Engineer: How does a nanobody grip a surface that mixes charged helices with hydrophobic side chains and exposed loop backbone? That is the problem at this site on small ribosomal subunit protein uS4 from Methanocorpusculum labreanum.

The target sequence is: MGYPGKNTKQYSSPKRRFEKSRIESERVLAITYGLRNKREIWRATEVLRKHRSGAREVLAMTSSIGEAPKTIARRDELVGTLQRYGLLGPDAAMDNILSLKVEDILERRLQTIVYRKGLARSPKQARQLITHGHIAINGQRVSVPSYMVSIAEEAGIMYYATSSLGDEANGERQRIMNQRA

The starting nanobody is: QVQLQESGGGLVQAGGSLRLSCTTSGRTLSDYTLSWFRQAPGEEREFVGAIRSSSGSTYYADSVKGRFTISRDNAKNTFYLQMNSLKTEDTAVYYCAAGPRLAFSTVPGFYDYWGQGTQVTVSS

Folding the sequences together gives this model.
């Protein structure tokens, strides 16, 4: 992890700000996932870097001191978190963490999953529905598009109880159903 | 770019076993997270389980955990659903699906490619 201890940002700015290939890929990601700006991509990249750094640390500890209680505790914490968020299977090797991509992180955003569940016509609409209080997880309204959804929470993502979109007769609900059918 | 075809469905008595196969074509199997879903009449598609082709790591829905096993044969571009201790509640059309991602998800929209389905009927 390369960010300074006095940096108040939740992300590191790119080293090569003018790199054509990176700028284009970030533009595509922002469009694909309906993101407001590139900072959301950089935050997701930082989350990925932290997980990869944790994996390298556990692998290095295993190589140097084996399966000591300290090594096992660090491994179990990292693996458990990633499994909860659907980024790692129960039997996965630590090396699998090193092949994760920023897209995998972006797929776990509430915004993305609302769209994938067919509750919104697009990732951008999903963002609007979330920020306007139309989405609930297990009955509790969640208005943060970047909320990281666990596997256990996926089934509980629905329209909030008082949202007009919960009524299938609603015109916008009909448009969503038609486009997502 | 990826086409999926299920096979192995049929009629089986409760408590019995059945093995479904899903053959893929186009891209190699190792590039995908592969899953099984099922759909009973009048219901939405329900997640059954998934396997990451590259590692063999699996994830199962609670309703089938311990009874169903997913495996793969990358050389044959095929993955399998072994269903044991079948219950009448397991009656459904079973679909295989593929997504080009490492993460697992129970949401059908996560998966880009789908087979046409195979019927499994469990009689009492």
């Amino acid at each position: 992890m390369g960010y300074p201890g006095k940096n108040t940002k939740q992300y590191s700015s790119p080293k090569r700000r003018f790199e054509k290939s990176r700028i284009e890929s970030e533009r595509v990601l922002a469009i694909t996932y309906g993101l407001r700006n590139k900072r959301e991509i950089w935050r997701a990249t930082e989350v990925l870097r932290k997980h990869r750094s944790g994996a390298r640390e556990v692998l290095a500890m295993t190589s140097s001191i084996g399966e000591a209680p300290k090594t096992i505790a660090r491994r179990d914490e990292l693996v458990g978190t990633l499994q909860r968020y659907g980024l790692l299977g129960p039997d996965a090797a630590m090396d699998n963490i090193l092949s994760l991509k920023v897209e995998d992180i972006l797929e776990r955003r509430l915004q993305t999953i609302v769209y994938r569940k067919g509750l919104a016509r697009s990732p951008k609409q999903a963002r609007q529905l979330i920020t306007h209080g139309h989405i609930a997880i297990n009955g509790q309204r969640v208005s943060v598009p970047s909320y990281m959804v666990s596997i256990a929470e996926e089934a509980g993502i629905m329209y909030y109880a008082t949202s007009s979109l919960g009524d299938e007769a609603n015109g916008e609900r009909q448009r969503i159903m038609n486009q997502r059918a | 770019q990826v086409q999926l075809q299920e096979s192995g469905g049929g009629l089986v008595q409760a408590g019995g076993s059945l093995r479904l196969s899903c053959t893929t074509s186009g891209r190699t199997l190792s590039d995908y997270t592969l899953s099984w879903f099922r759909q009973a009449p009048g219901e939405e598609r329900e997640f059954v389980g998934a396997i990451r082709s590259s590692s063999g790591s699996t994830y199962y829905a609670d309703s089938v955990k311990g009874r169903f096993t997913i495996s793969r044969d990358n050389a044959k571009n095929t993955f399998y659903l072994q269903m044991n201790s079948l219950k009448t509640e397991d009656t459904a059309v079973y679909y295989c699906a593929a997504g080009p991602r490492l993460a697992f998800s129970t949401v059908p929209g996560f998966y880009d490619y789908w087979g046409q389905g195979t019927q499994v009927t469990v009689s009492s």

Analyst: Every structure and binding outcome here is a computer prediction, with nothing measured. Numbering runs sequentially along each chain, without an antibody scheme.

Engineer: What does Thr58His do in the binder's CDR2?

Analyst: It ranks about the same, so the starting design stays. Threonine only grazes the target's Gly89, Pro90 and Asp91, and histidine just brushes the latter two.

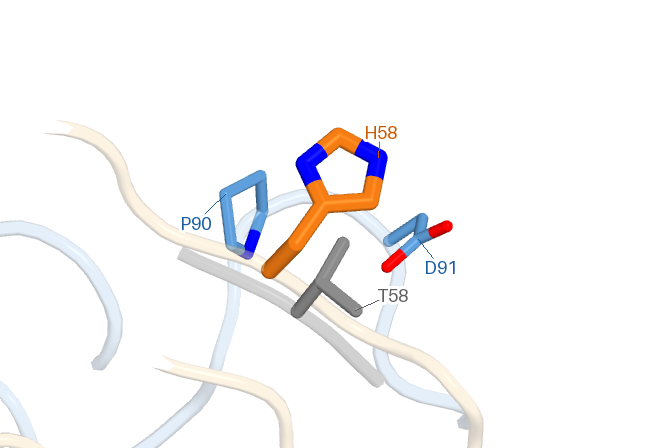
Thr58His beside target Pro90 and Asp91, with the old side chain gray, the new one orange and target residues blue. Here and below, any dashes link polar atoms that lie close in one sampled model; the text follows the consensus of the predictions, so the two can differ.

Engineer: And Leu102Tyr/Phe104Gln/Phe110Lys in CDR3?

Analyst: That variant ranks far worse. Binder Phe104 originally lies against target Leu88 and Gly89 and shares a backbone hydrogen bond with Gly86, while binder Phe110 rests on target Glu107. The variant cannot be placed reliably, and no single swap can be blamed.

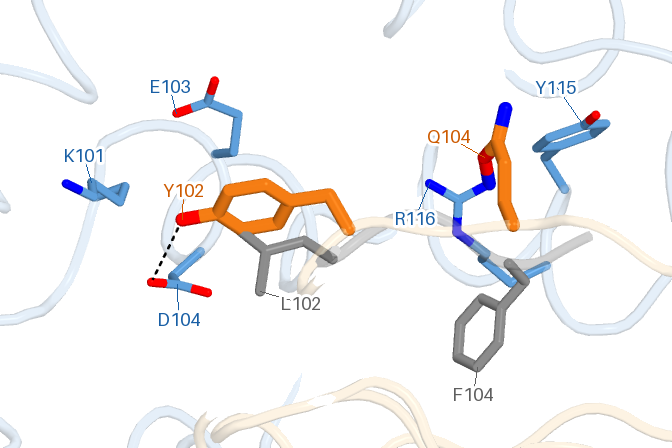
Phe104Gln and Leu102Tyr near target Lys101, Glu103 and Asp104, with the old binder overlaid on the new pose.

Engineer: What about Arg101Gly, also in CDR3?

Analyst: The ranking is essentially unchanged, and the swap is not kept. A salt bridge to target Glu107 disappears, but so does a like charge near target Arg116. The binder also shifts, pairing its Arg52 with target Asp104, so gains may offset losses.

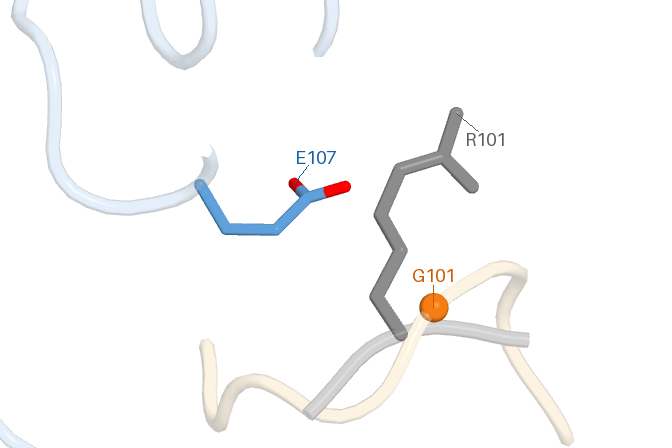
Arg101Gly near target Glu107, with the old binder overlaid on the new pose.

Engineer: How does Tyr32Ala/Arg101Lys/Ala103Ser fare?

Analyst: It is predicted to stabilize the complex greatly and becomes the best design so far. The contacts don't explain why. Lysine keeps the salt bridge to target Glu107, serine sits against target Leu87 as alanine does, and CDR1 position 32 makes no lasting target contact either way.

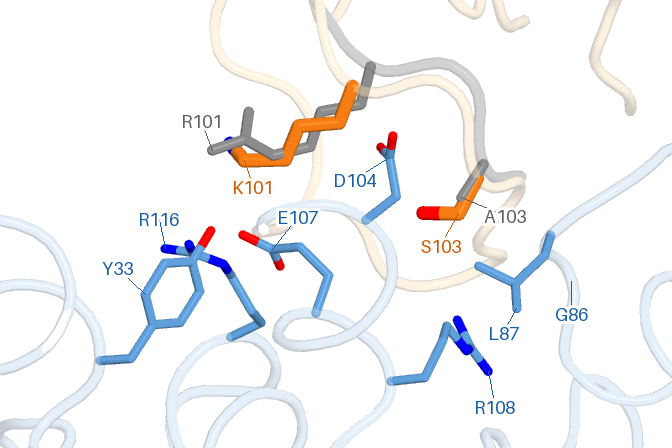
Arg101Lys and Ala103Ser with target Leu87, Glu107 and Arg116.

Engineer: On that background, what about Leu34Met/Val107Thr/Phe110Tyr?

Analyst: It ranks far worse. In CDR3, threonine keeps valine's packing against target Arg116 and Lys117 and adds hydrogen bonds to Glu154, while tyrosine stays on target Glu107. CDR1 position 34 has no steady contact. Elsewhere, binder Arg52 loses its bond to target Leu87, and binder Leu102 leaves target Ser99 and Leu100.

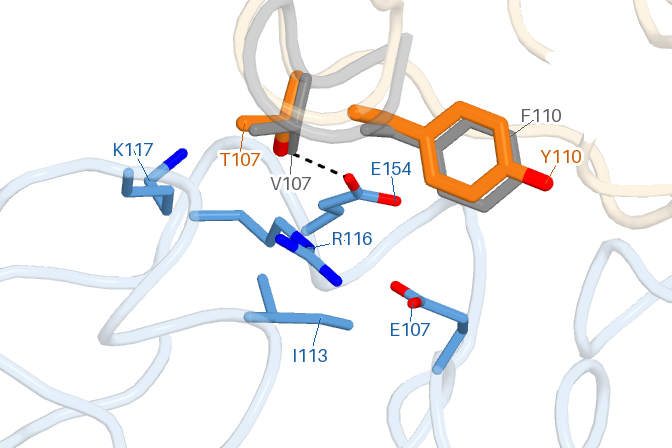
Val107Thr and Phe110Tyr with target Glu107, Arg116, Lys117 and Glu154.

Engineer: And Leu34Met/Val107Thr/Pro108Glu?

Analyst: This probably ranks worse, and it is set aside. Threonine again bonds to target Glu154, and binder Arg52 again releases target Leu87. Binder positions 34 and 108 make no lasting contact before or after, so the cause is unclear.

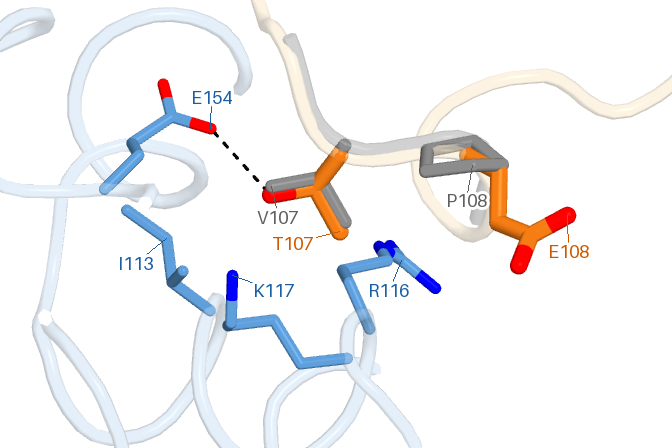
Val107Thr and Pro108Glu with target Arg116, Lys117 and Glu154.

Engineer: What does Phe104Ile do alone?

Analyst: It is computed to be roughly neutral, so phenylalanine stays. Isoleucine keeps the backbone bond to target Gly86 but gives up packing on Leu88 and Gly89 and a bond to Arg108. The aromatic ring seems dispensable, although new salt bridges elsewhere may compensate.

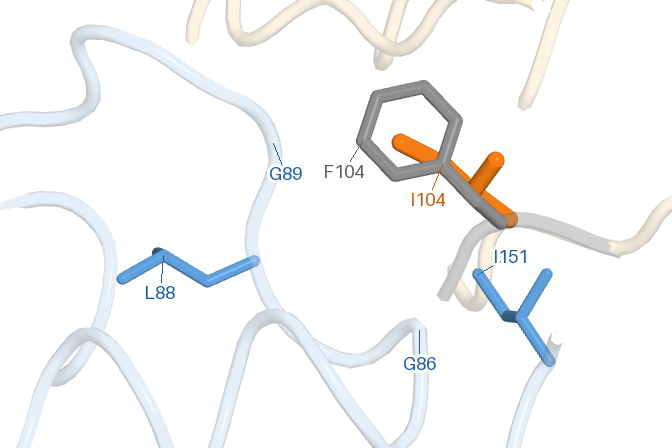
Phe104Ile with target Gly86, Leu88, Gly89 and Ile151.

Engineer: And Phe104Asp?

Analyst: That is predicted to destabilize the complex severely. The contacts with the target's Gly86 loop give way to no dependable arrangement at all. Aspartate probably pays heavily for shedding water at a spot that accommodates nonpolar side chains.

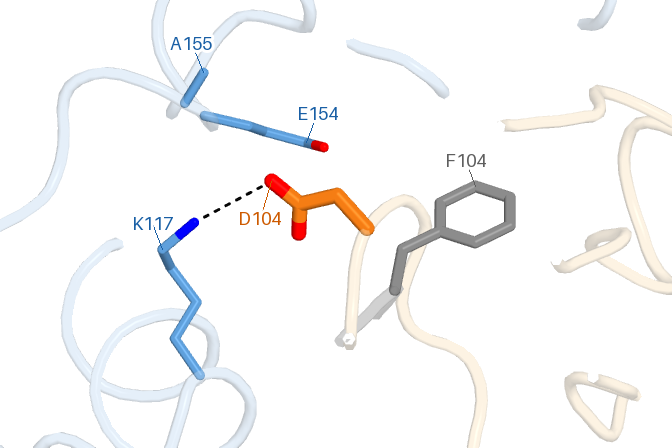
Phe104Asp near target Lys117, Glu154 and Ala155, with the old binder overlaid on the new pose.

Engineer: What happens with Gly109Tyr in CDR3?

Analyst: It ranks far worse. Glycine just skims target Arg116, and with tyrosine the binder's placement becomes uncertain. The ring may not fit, or the loop may need glycine's backbone freedom.

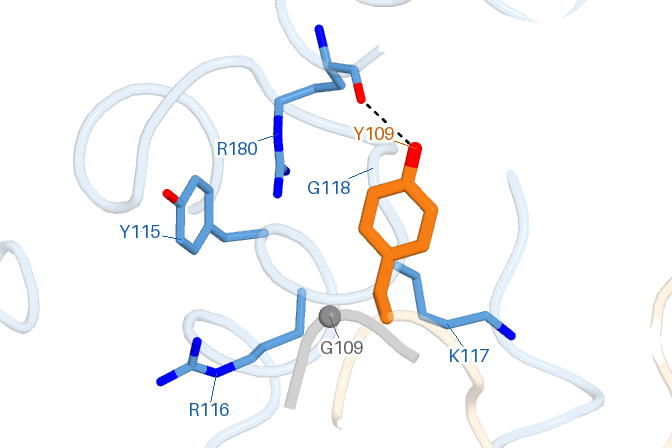
Gly109Tyr with target Tyr115, Arg116 and Lys117.

Engineer: How about Arg52Leu/Lys101Arg/Phe110Tyr?

Analyst: The combination is computed to be highly unfavorable. Leucine touches target Leu87 but cannot donate arginine's side-chain hydrogen bond to its backbone. The other two residues keep their contacts with target Glu107 and now also press on Arg116. The lost bond may matter, but its effect is not isolated.

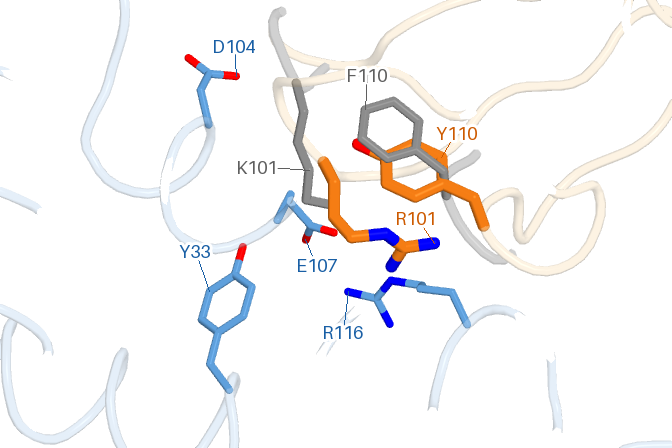
Lys101Arg and Phe110Tyr with target Glu107 and Arg116.

Engineer: What does Ser57Asn do in CDR2?

Analyst: It ranks worse. Serine nestles against target Gly89 and Ala92, whereas asparagine meets Asn96 instead, and binder Lys101 loses its salt bridge to target Glu107. A small residue may fit more easily beside this target loop.

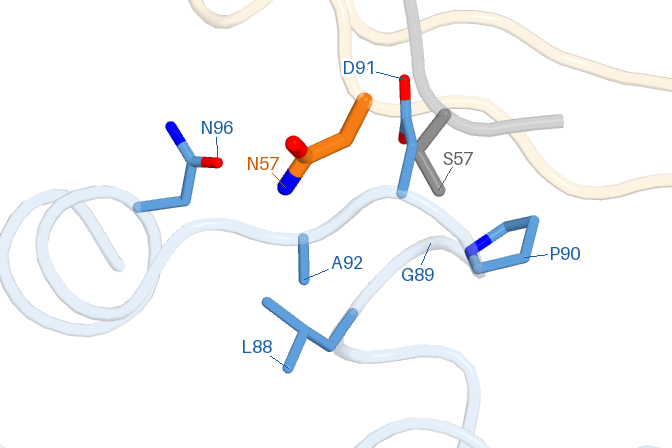
Ser57Asn with target Gly89, Ala92 and Asn96.

Engineer: And Thr106Tyr in CDR3?

Analyst: The swap is predicted to destabilize the complex. Threonine bonds to target Glu154 through both backbone and side chain. Tyrosine keeps only the backbone bond and leans on target Ile151, which binder Tyr59 stops touching, so the ring may displace its neighbor.

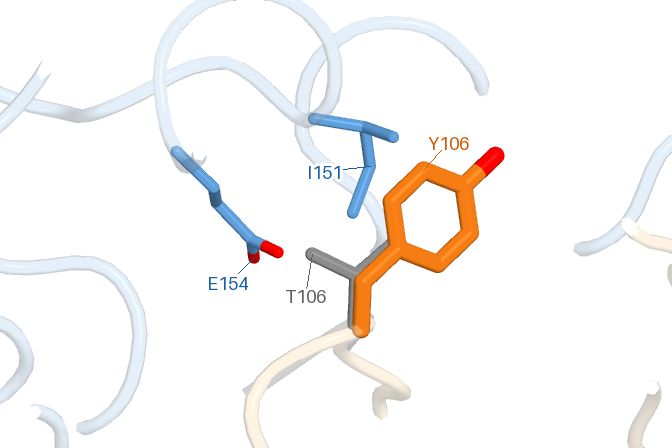
Thr106Tyr with target Ile151 and Glu154.

Engineer: What comes of Gly56His/Thr58His/Phe104Tyr?

Analyst: It is computed to be unfavorable. Both CDR2 histidines gain hydrogen bonds to target Asp91. Tyrosine keeps the backbone bonds but packs on target Gly86 and Ile151 in place of Leu88 and Gly89, and binder Arg52 loses its bond to target Leu87. New hydrogen bonds do not guarantee a better ranking.

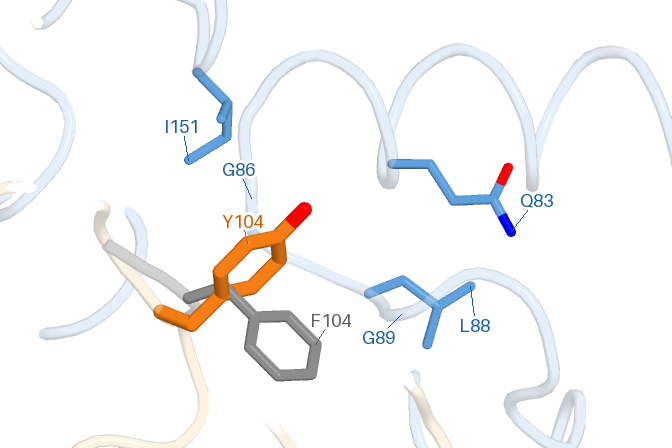
Phe104Tyr with target Gly86, Leu88, Gly89 and Ile151.

Engineer: How does Val107Thr/Pro108Glu/Phe110Tyr compare?

Analyst: It ranks better and becomes the best design so far. Threonine adds hydrogen bonds to target Glu154 while retaining valine's packing, glutamate makes no steady contact, and tyrosine remains on target Glu107. Both earlier variants with this threonine form those bonds too, but carry Leu34Met. That implicates the methionine, perhaps through the nanobody's internal packing, though it is never tested alone.

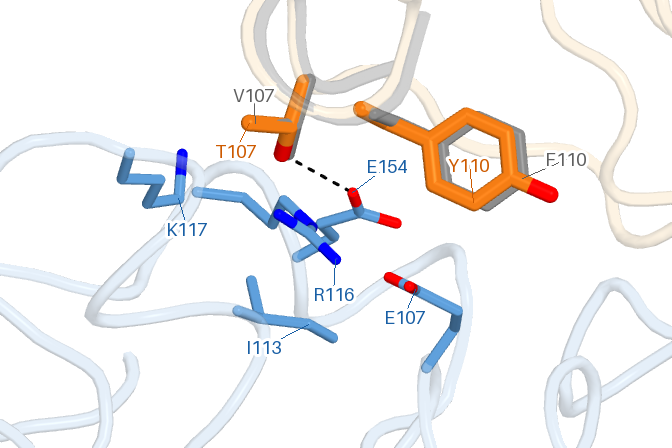
Val107Thr and Phe110Tyr with target Glu107, Arg116, Lys117 and Glu154.

Engineer: From there, what about Gly99Ser in CDR3?

Analyst: It is predicted to stabilize the complex and is carried forward. Neither residue holds a target contact, so the interface offers no clear explanation. Serine might restrict the loop to a useful shape.

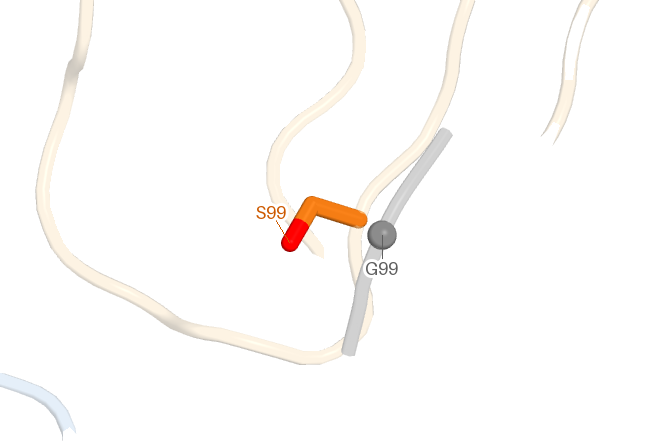
Gly99Ser, with no target residue close enough to draw.

Engineer: And Tyr59Leu/Thr106Asn/Tyr110Glu?

Analyst: That ranks far worse than the best design so far. The original residues together contact target Ile151, Glu154 and Glu107, while the variant finds no convincing position. Placing glutamate beside target Glu107 could cause repulsion, but the three effects cannot be separated.

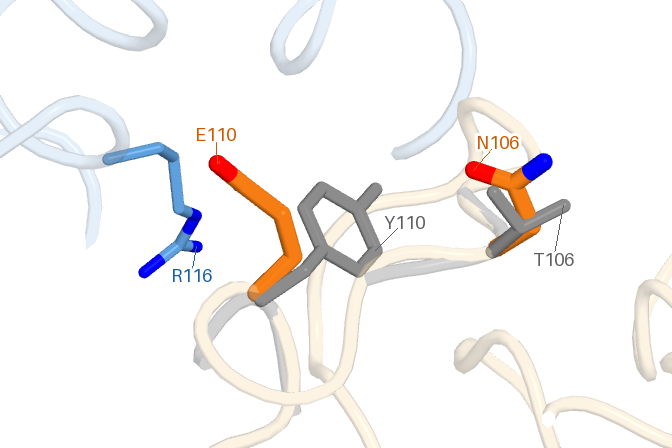
Thr106Asn and Tyr110Glu near target Arg116, with the old binder overlaid on the new pose.

Engineer: What about Arg52Gln/Ser57Leu/Ser105Asn?

Analyst: It is computed to be strongly unfavorable. Binder Arg52 by now bonds to the backbone of target Asn96, and binder Ser105 to target Glu154, and neither replacement keeps its bond. Leucine adds packing on target Asp91, Ala92 and Asn96, apparently without making up the loss.

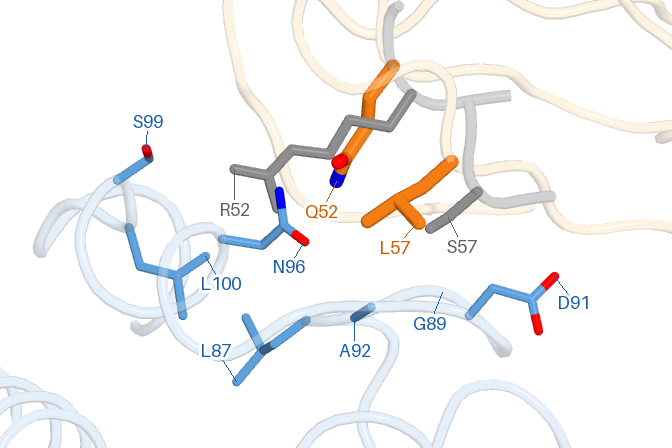
Ser57Leu and Arg52Gln with target Leu87, Asp91, Ala92 and Asn96.

Engineer: And Tyr59Trp in CDR2?

Analyst: It probably ranks worse, so tyrosine stays. Tryptophan retains the contact with target Ile151 and reaches Gln83 and Pro90. However, binder Arg52 and Phe104 lose their bonds to target Asn96 and Arg108, respectively, suggesting that the larger ring disturbs the fit.

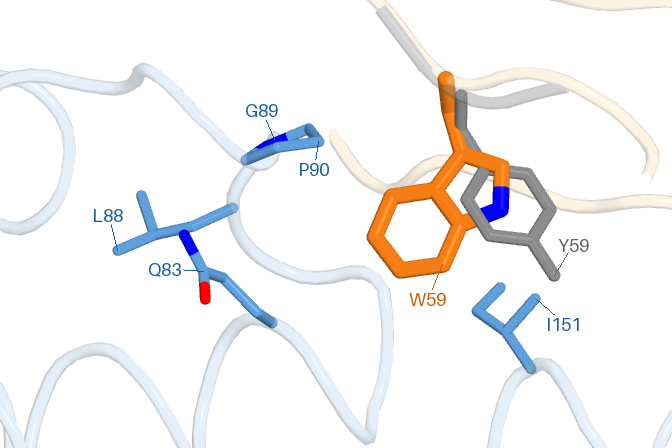
Tyr59Trp with target Gln83, Pro90 and Ile151.

Engineer: Which design is best overall?

Analyst: The one carrying Tyr32Ala/Gly99Ser/Arg101Lys/Ala103Ser/Val107Thr/Pro108Glu/Phe110Tyr. It ranks far better than the start, with a confidently predicted interface.

Its sequence is: QVQLQESGGGLVQAGGSLRLSCTTSGRTLSDATLSWFRQAPGEEREFVGAIRSSSGSTYYADSVKGRFTISRDNAKNTFYLQMNSLKTEDTAVYYCAASPKLSFSTTEGYYDYWGQGTQVTVSS

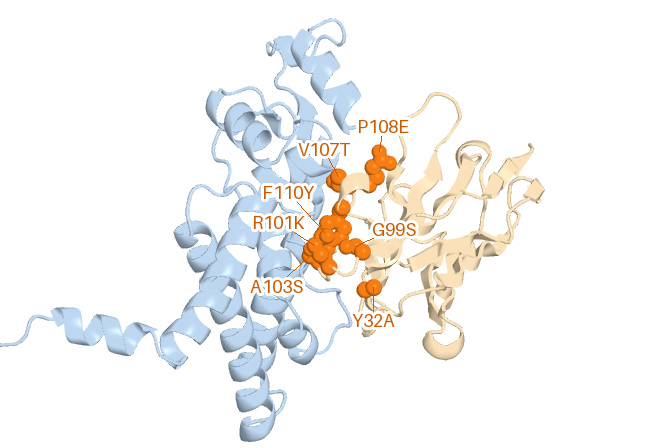
The whole final complex, with the target pale blue, the binder pale orange and side chains that differ from the start as orange spheres.

Engineer: So what does this target want from a binder?

Analyst: The predictions favor an interface carried mainly by CDR3. Binder position 104 suits a nonpolar residue, phenylalanine or isoleucine, whose backbone bonds to target Gly86. Small hydroxyl-bearing residues at binder positions 105 to 107 gather around target Glu154. An aromatic ring at binder position 110 and lysine at 101 meet target Glu107, although the starting design tolerates losing that salt bridge. In CDR2, the favored set is Arg52 donating a hydrogen bond to target backbone, a small residue at 57, and Tyr59 against target Ile151.

Away from the main contacts, the predictions favor binder Ser99, Gly109 and probably Leu34. They argue against aspartate at binder position 104, tyrosine at 106 or 109, and larger side chains at 57. Less certainly, since the evidence comes from combined swaps, they also disfavor a charge at 110 or the loss of Arg52.